# Substitutions in a minibinder against a CARD domain-containing protein

The binder covers a surface where a short, largely hydrophobic loop meets helices bearing polar and charged side chains. That surface belongs to a CARD domain-containing protein from Percomorphaceae, and the binder is a helical miniprotein of 66 residues.

Target sequence: ESLLSSVRTQFVKDVSEPVLNQLLDKILQQVVINQEEMVSARGKTRADRARVVIDMVRRKGTEASSVLIDGLCQLDPHLSRTLNLMCSRDVAQ

Starting binder: SFAGLSDEEFRREVERIIREFKAASRKERYAVRRKASSLLRAIREESKDPGLEQEASDALVAAFNQ

Co-folded model of the target and the binder:
């Protein structure tokens, strides 16, 4: 199973609204989601938005999941460590 | 750099990026996604076809989510 499914509950519980919104911007910018998916997700409360984001990205596959993980590593290193995510450094951004 | 392209050229670039993504290694795919983002920005700013950005975005998202 994917790494994102194993961390889903804690991600939903712990991700802050500002970080979640920045993650949405990142996955839109990286063409993981389209504008319709972005609008739908932004219309939800924080916890539901987090659920939609992680489930939607997980269903899109391993590469999409890596984009989300890298974004979280950049935006909230503490949460990433808590979730035991191994952050990639080969994308020099 | 995608500045100055016609709408037909934008469509060809979308197709090229999709082929590039399919041929790319895992490390290379991140850079291809950034190139796609740049293309979509250029389309938004310069295209004469108001539906082209949505069309291109949908095609790219679908291709990248395999």
């Amino acid at each position: 199973e994917s790494l994102l499914s194993s961390v889903r509950t804690q991600f939903v519980k712990d991700v802050s609204e500002p970080v979640l919104n920045q993650l949405l911007d990142k996955i839109l910018q990286q063409v993981v989601i389209n504008q319709e998916e972005m609008v739908s997700a932004r219309g939800k409360t924080r916890a539901d938005r987090a659920r939609v984001v992680i489930d939607m990205v997980r269903r899109k596959g391993t590469e999409a999941s890596s984009v989300l993980i890298d974004g979280l590593c950049q935006l909230d290193p503490h949460l990433s460590r808590t979730l035991n995510l191994m952050c990639s450094r080969d994308v020099a951004q | 750099s995608f500045a100055g392209l016609s709408d037909e050229e934008f469509r060809r670039e979308v197709e090229r990026i999709i082929r590039e993504f399919k041929a790319a290694s895992r490390k290379e795919r991140y850079a291809v996604r950034r190139k796609a983002s740049s293309l979509l920005r250029a389309i938004r700013e310069e295209s004469k076809d108001p539906g082209l950005e949505q069309e291109a975005s949908d095609a790219l998202v679908a291709a990248f989510n395999q």

All structures and effects on binding described here are computed, not measured. Each design is compared with its parent, the best design up to that point.

## Tyr30 to Arg

What happens when arginine replaces Tyr30 in the binder's second helix?

The substitution is expected to help, and this design becomes the parent. Tyrosine hydrogen-bonds to target Lys26 and rests against Gln30. Arginine instead hydrogen-bonds to target Ser66, lies against Val67 and forms a salt bridge with Asp70. Its long, positive side chain seems well matched to that patch.

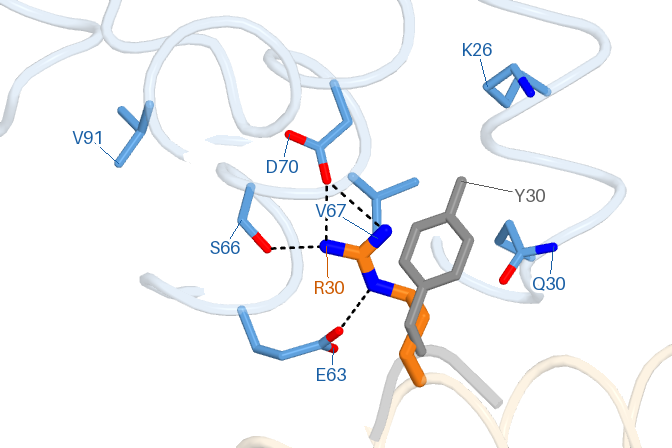
Tyr30 to Arg, with the old side chain in gray, the new one in orange and target residues including Lys26, Ser66 and Asp70 in blue. These views use one predicted model apiece and draw its polar contacts as dashes; the description keeps to bonds found in a majority of the models.

## Arg33 to Glu

How does reversing the charge of binder Arg33, one turn along, affect binding?

Glutamate is expected to hurt badly. Arginine hydrogen-bonds to the backbone of target Gln30 and Val31 and pairs with Glu63. Glutamate cannot donate those bonds and would face a like charge, which may be why the binder can no longer be placed reliably.

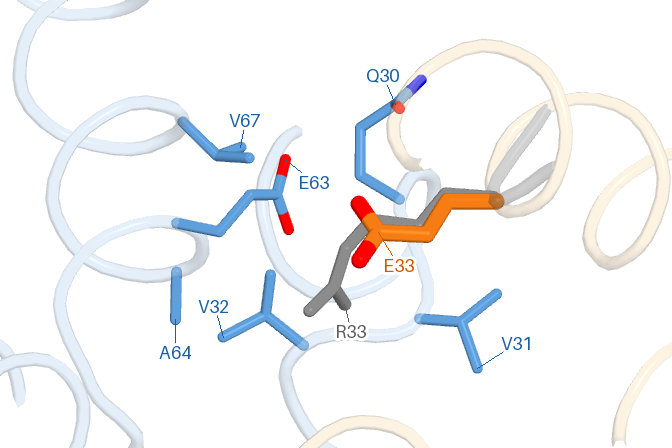
Arg33 to Glu, overlaid on the parent's pose beside target Gln30, Val31 and Glu63.

## Arg33 to Lys and Ala36 to Val

What if the second helix takes lysine at 33 and valine at 36?

Together they are expected to hurt greatly, and the binding arrangement becomes uncertain. Lysine keeps the charge but lacks arginine's branched, hydrogen-bonding tip, while valine adds bulk where alanine only grazes target Val31. Either could be responsible.

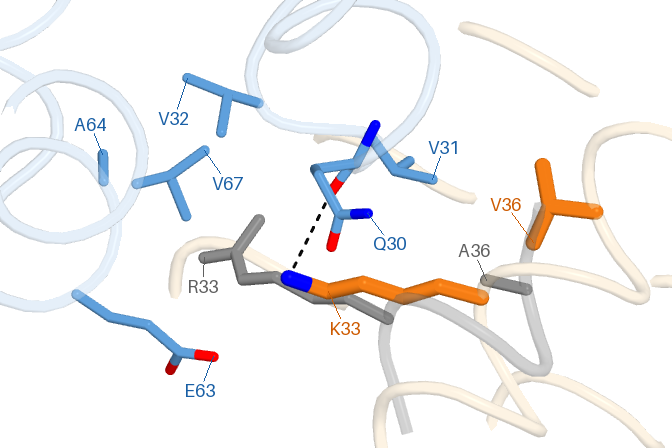
Arg33 to Lys and Ala36 to Val, with target Gln30, Val31 and Glu63.

## Arg33 to Asn and Asn65 to Lys

How does a binder with asparagine at 33 and lysine at 65 fare?

This pair is expected to hurt severely, leaving no dependable model of the complex. Asparagine is short and cannot form the salt bridge to target Glu63. In the third helix, Asn65 lies against target Lys60, which might repel another lysine. The two effects cannot be separated here.

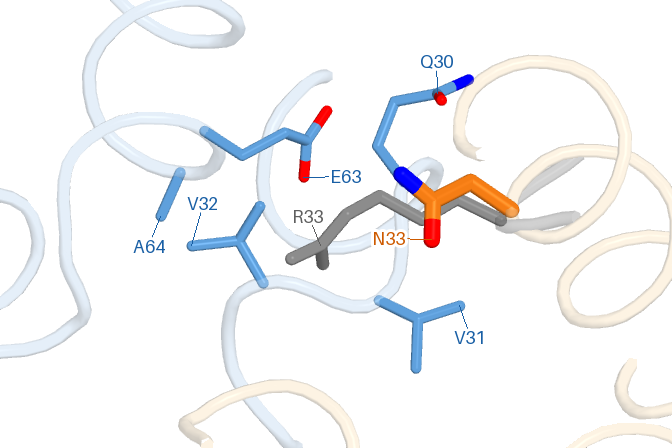
Arg33 to Asn, superimposed on the parent's pose near target Gln30, Val31 and Glu63.

## Glu46 to Asp

Does shortening Glu46 to aspartate in the binder's second helix matter?

It is expected to hurt. Neither residue keeps a consistent contact with the target, so the interface offers no explanation, though aspartate is generally less favorable in helices.

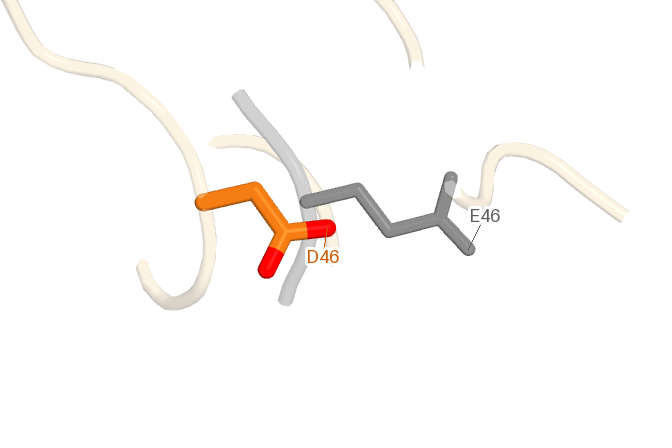
Glu46 to Asp, with no target residue near enough to show.

## Ser37 to Phe

What does phenylalanine do in place of Ser37 in the second helix?

It is expected to help, giving a new parent. Serine's hydrogen bond to the backbone of target Gln29 gives way to a ring lying against Leu28 and Gln29. The added packing appears to outweigh both that bond and a lost contact between binder Val61 and target Val32.

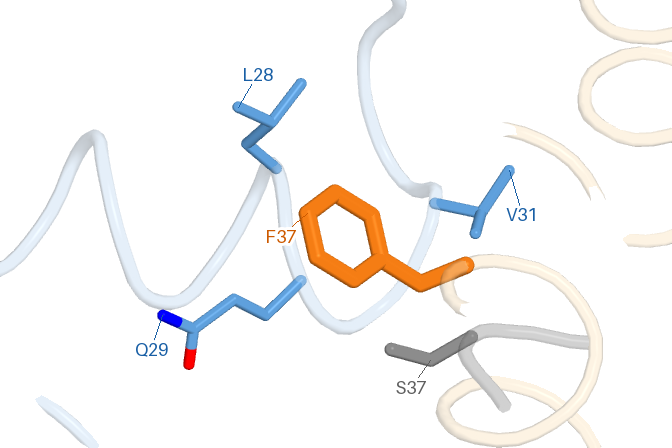
Ser37 to Phe beside target Leu28, Gln29 and Val31.

## Phe37 to Ser and Gln54 to Arg

What if serine returns to 37 while third-helix Gln54 becomes arginine?

The combination is expected to help, and both substitutions carry forward. Serine regains its bond to the backbone of target Gln29, and binder Arg26, Arg33 and Val61 gain contacts with target Glu63, Val31 and Val32, respectively.

Only Arg54 distinguishes this design from the lower-ranked Tyr30 to Arg design, so the net gain points to it. Its own contacts do not show why: glutamine brushes target Glu36, and arginine has no lasting partner.

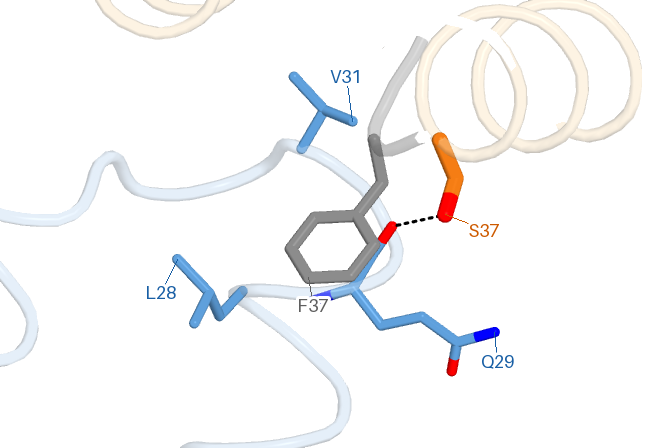
Phe37 to Ser beside target Leu28, Gln29 and Val31.

## Asp58 to Leu

How does the binder respond to leucine at Asp58, in its third helix?

Leucine is expected to hurt considerably. Aspartate hydrogen-bonds to target Asn34, which leucine hardly reaches, and binder Arg33 also loses its bond to the backbone of target Val31. This end of the loop seems to favor a polar partner.

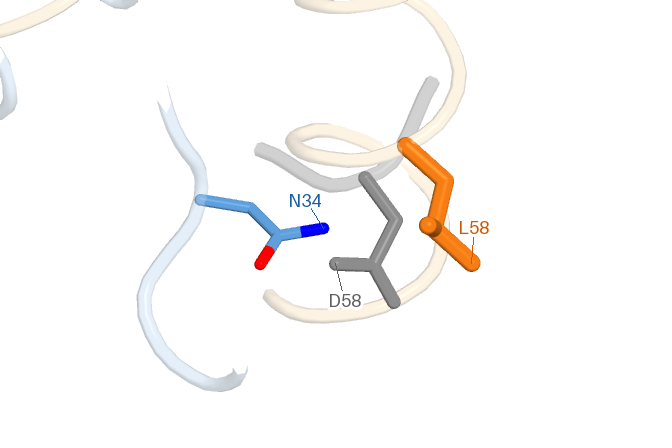
Asp58 to Leu next to target Asn34.

## Val61 to Asn

What follows from turning third-helix Val61 into asparagine?

This is expected to hurt badly. Valine nestles against the target loop from Val31 to Asn34, whereas asparagine only skims it, and binder Asp58 loses its bond to target Asn34. New hydrogen bonds from binder Asn65 to the loop's backbone apparently cannot replace that snug hydrophobic fit.

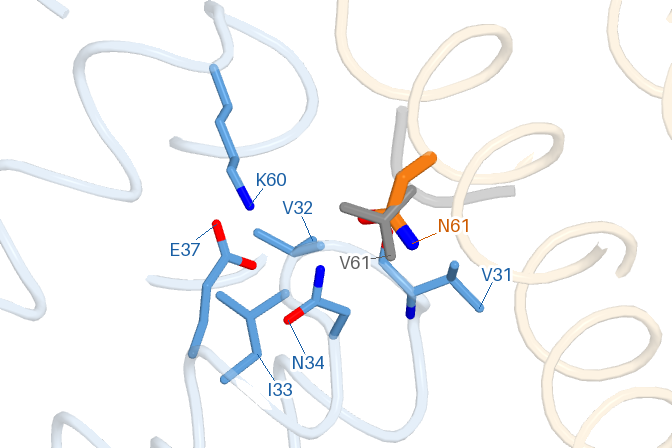
Val61 to Asn, with target Val31, Val32, Ile33 and Asn34.

## Ser57 to His

What about histidine in place of Ser57, one turn earlier in that helix?

Histidine is expected to help and joins the parent. Serine only brushes target Asn34 and Gln35. The larger ring settles against target Leu28 and Asn34 and hydrogen-bonds to the backbone of Ile33, suggesting that it fills spare room while satisfying a polar group.

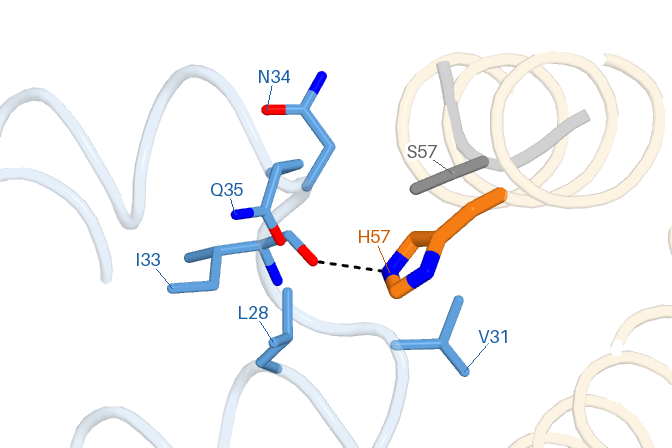
Ser57 to His among target Leu28, Ile33, Asn34 and Gln35.

## Ser37 to Leu

How does leucine compare with serine at binder position 37?

It is expected to hurt markedly. The bond to the backbone of target Gln29 is traded for contact with Gln30, and binder Arg26, Arg29 and Arg30 each lose a contact. Since phenylalanine is favorable in an earlier parent, bulk alone is an unlikely cause; leucine's branched shape or the changed surroundings may matter.

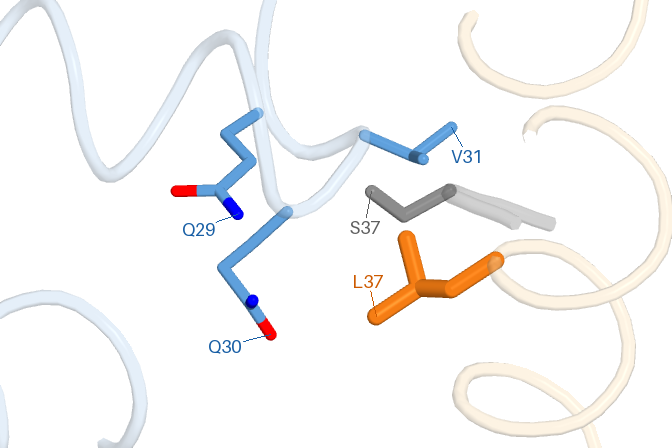
Ser37 to Leu near target Gln29, Gln30 and Val31.

## Arg30 to Glu

What if binder Arg30 becomes a negatively charged glutamate?

The reversal is expected to hurt greatly. Glutamate forms a salt bridge with target Lys26 but gives up Ser66, Val67 and Asp70. Further salt bridges appear elsewhere without making up the loss. Both tyrosine and glutamate engage target Lys26, so the Asp70 patch looks like the more rewarding partner.

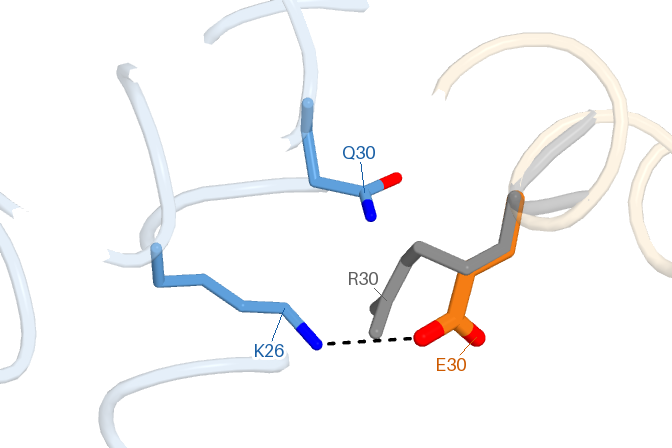
Arg30 to Glu near target Lys26 and Gln30, with the parent overlaid on the new pose.

## Arg26 to Lys and Glu46 to Tyr

What do lysine at 26 and tyrosine at 46 do together in the second helix?

They are expected to make little difference, and the parent stays. Arginine hydrogen-bonds to target Thr62 and leans on Glu63, while lysine scarcely meets either. Position 46 still has no stable target contact. Unless the substitutions offset each other, binder Arg26 contributes little.

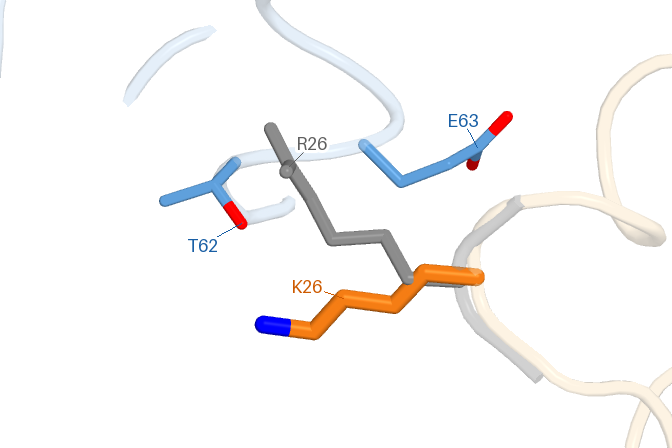
Arg26 to Lys beside target Thr62 and Glu63.

## Arg26 to Trp

Does tryptophan at binder position 26 change the prediction?

Binding is expected to stay about the same, so the parent keeps arginine. Tryptophan preserves the hydrogen bond to target Thr62 and spreads over Thr62, Glu63 and Ser66. The position seems tolerant, with little to gain from wider contact.

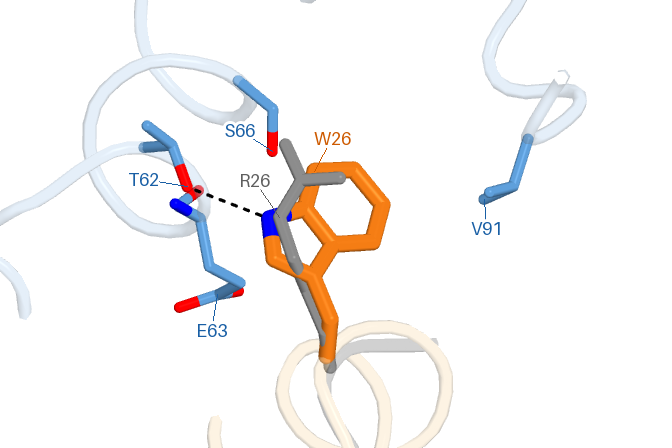
Arg26 to Trp, with target Thr62, Glu63 and Ser66.

## Phe64 to Val

What happens when Phe64, late in the binder's third helix, becomes valine?

The smaller residue is expected to hurt substantially. Phenylalanine presses against target Val31, which valine barely reaches, and binder Arg26 and Arg33 lose some contact with target Thr62 and Glu63. Hydrophobic character without reach seems insufficient.

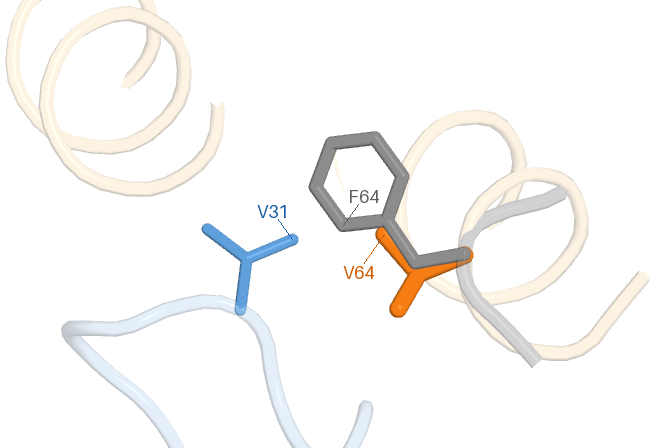
Phe64 to Val next to target Val31.

## Arg33 to Asn

How does asparagine at binder position 33 fare on its own?

Even alone it is expected to hurt severely, and no trustworthy placement emerges. In this parent, arginine links the backbone of target Val31 to the charge of Glu63, a span that a short, neutral side chain probably cannot bridge.

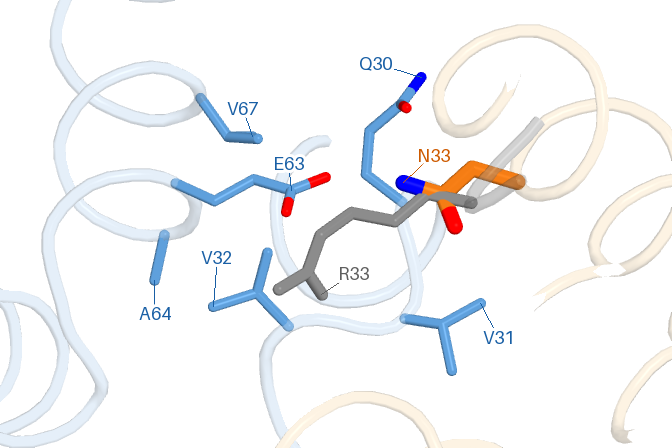
Arg33 to Asn, with target Gln30, Val31 and Glu63.

## Phe64 to Tyr

What does adding a hydroxyl to binder Phe64 do?

Tyrosine is expected neither to help nor to hurt, and it is not kept. The ring exchanges target Val31 for Val32 and Ala64, with hydrogen bonds to Glu63 and the Ala64 backbone. Second-helix contacts also rearrange, so gains and losses may cancel. Either aromatic ring appears to serve.

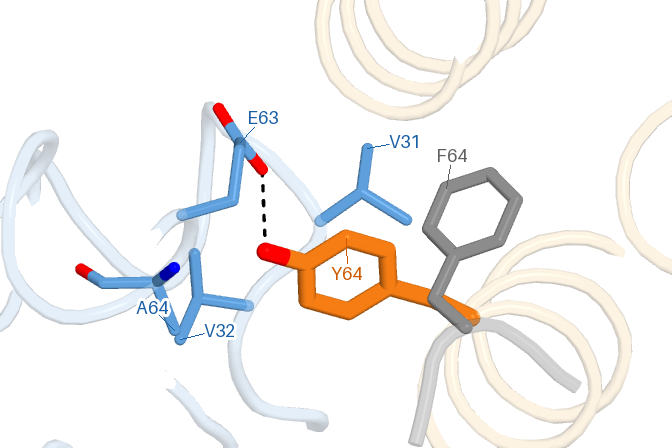
Phe64 to Tyr among target Val31, Val32, Glu63 and Ala64.

## Leu60 to Met

What is the effect of methionine at Leu60 in the binder's third helix?

No appreciable change is expected, and leucine stays. Both side chains only graze target Val31, which suggests a peripheral role. Binder Leu40 loses its contact with that valine at no evident cost.

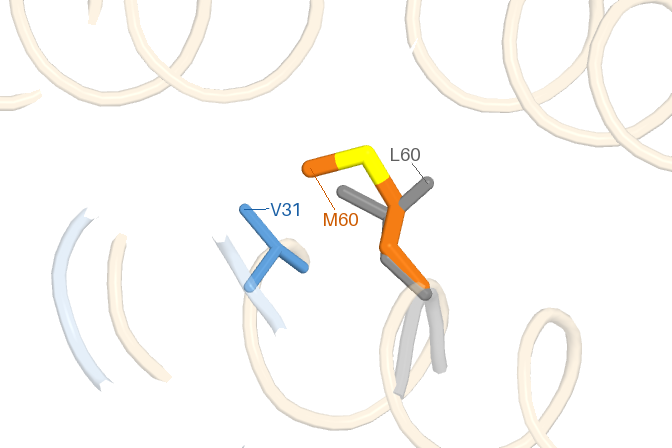
Leu60 to Met near target Val31.

## The resulting binder

The best design is the one produced by Ser57 to His, which also carries Tyr30 to Arg and Gln54 to Arg. It is predicted to bind far better than the starting binder, and its interface is modelled with confidence.

Final binder: SFAGLSDEEFRREVERIIREFKAASRKERRAVRRKASSLLRAIREESKDPGLEREAHDALVAAFNQ

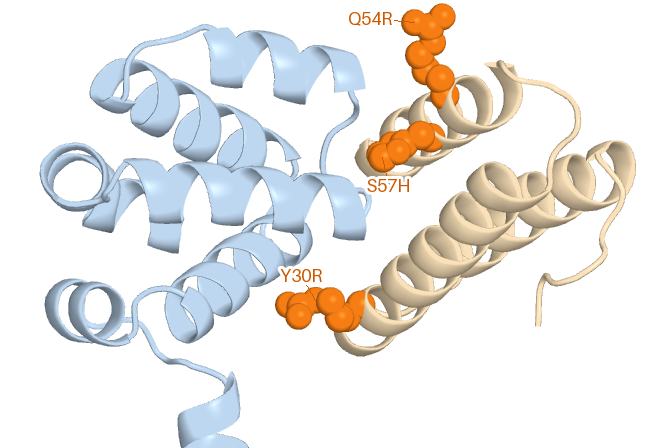
The whole final complex, with the target in pale blue, the binder in pale orange and side chains that differ from the start as orange spheres.

## What does this target want from a binder?

On the binder's second helix, the predictions favor arginine at 30, reaching target Ser66, Val67 and Asp70, and at 33, joining the target's loop backbone to Glu63. On the third helix, they favor a close fit to that loop: a compact hydrophobic valine at 61, an aromatic ring at 64, and hydrogen bonds from His57 and Asp58. Arginine is also preferred at 54, though no steady contact accounts for it.

Binder positions 26 and 60 tolerate the alternatives tried, and 37 accepts serine or, in an earlier parent, phenylalanine. The predictions argue against replacing Arg33, and against a negative charge at 30, leucine at 37 or 58, aspartate at 46, polar asparagine at 61 and a residue as small as valine at 64.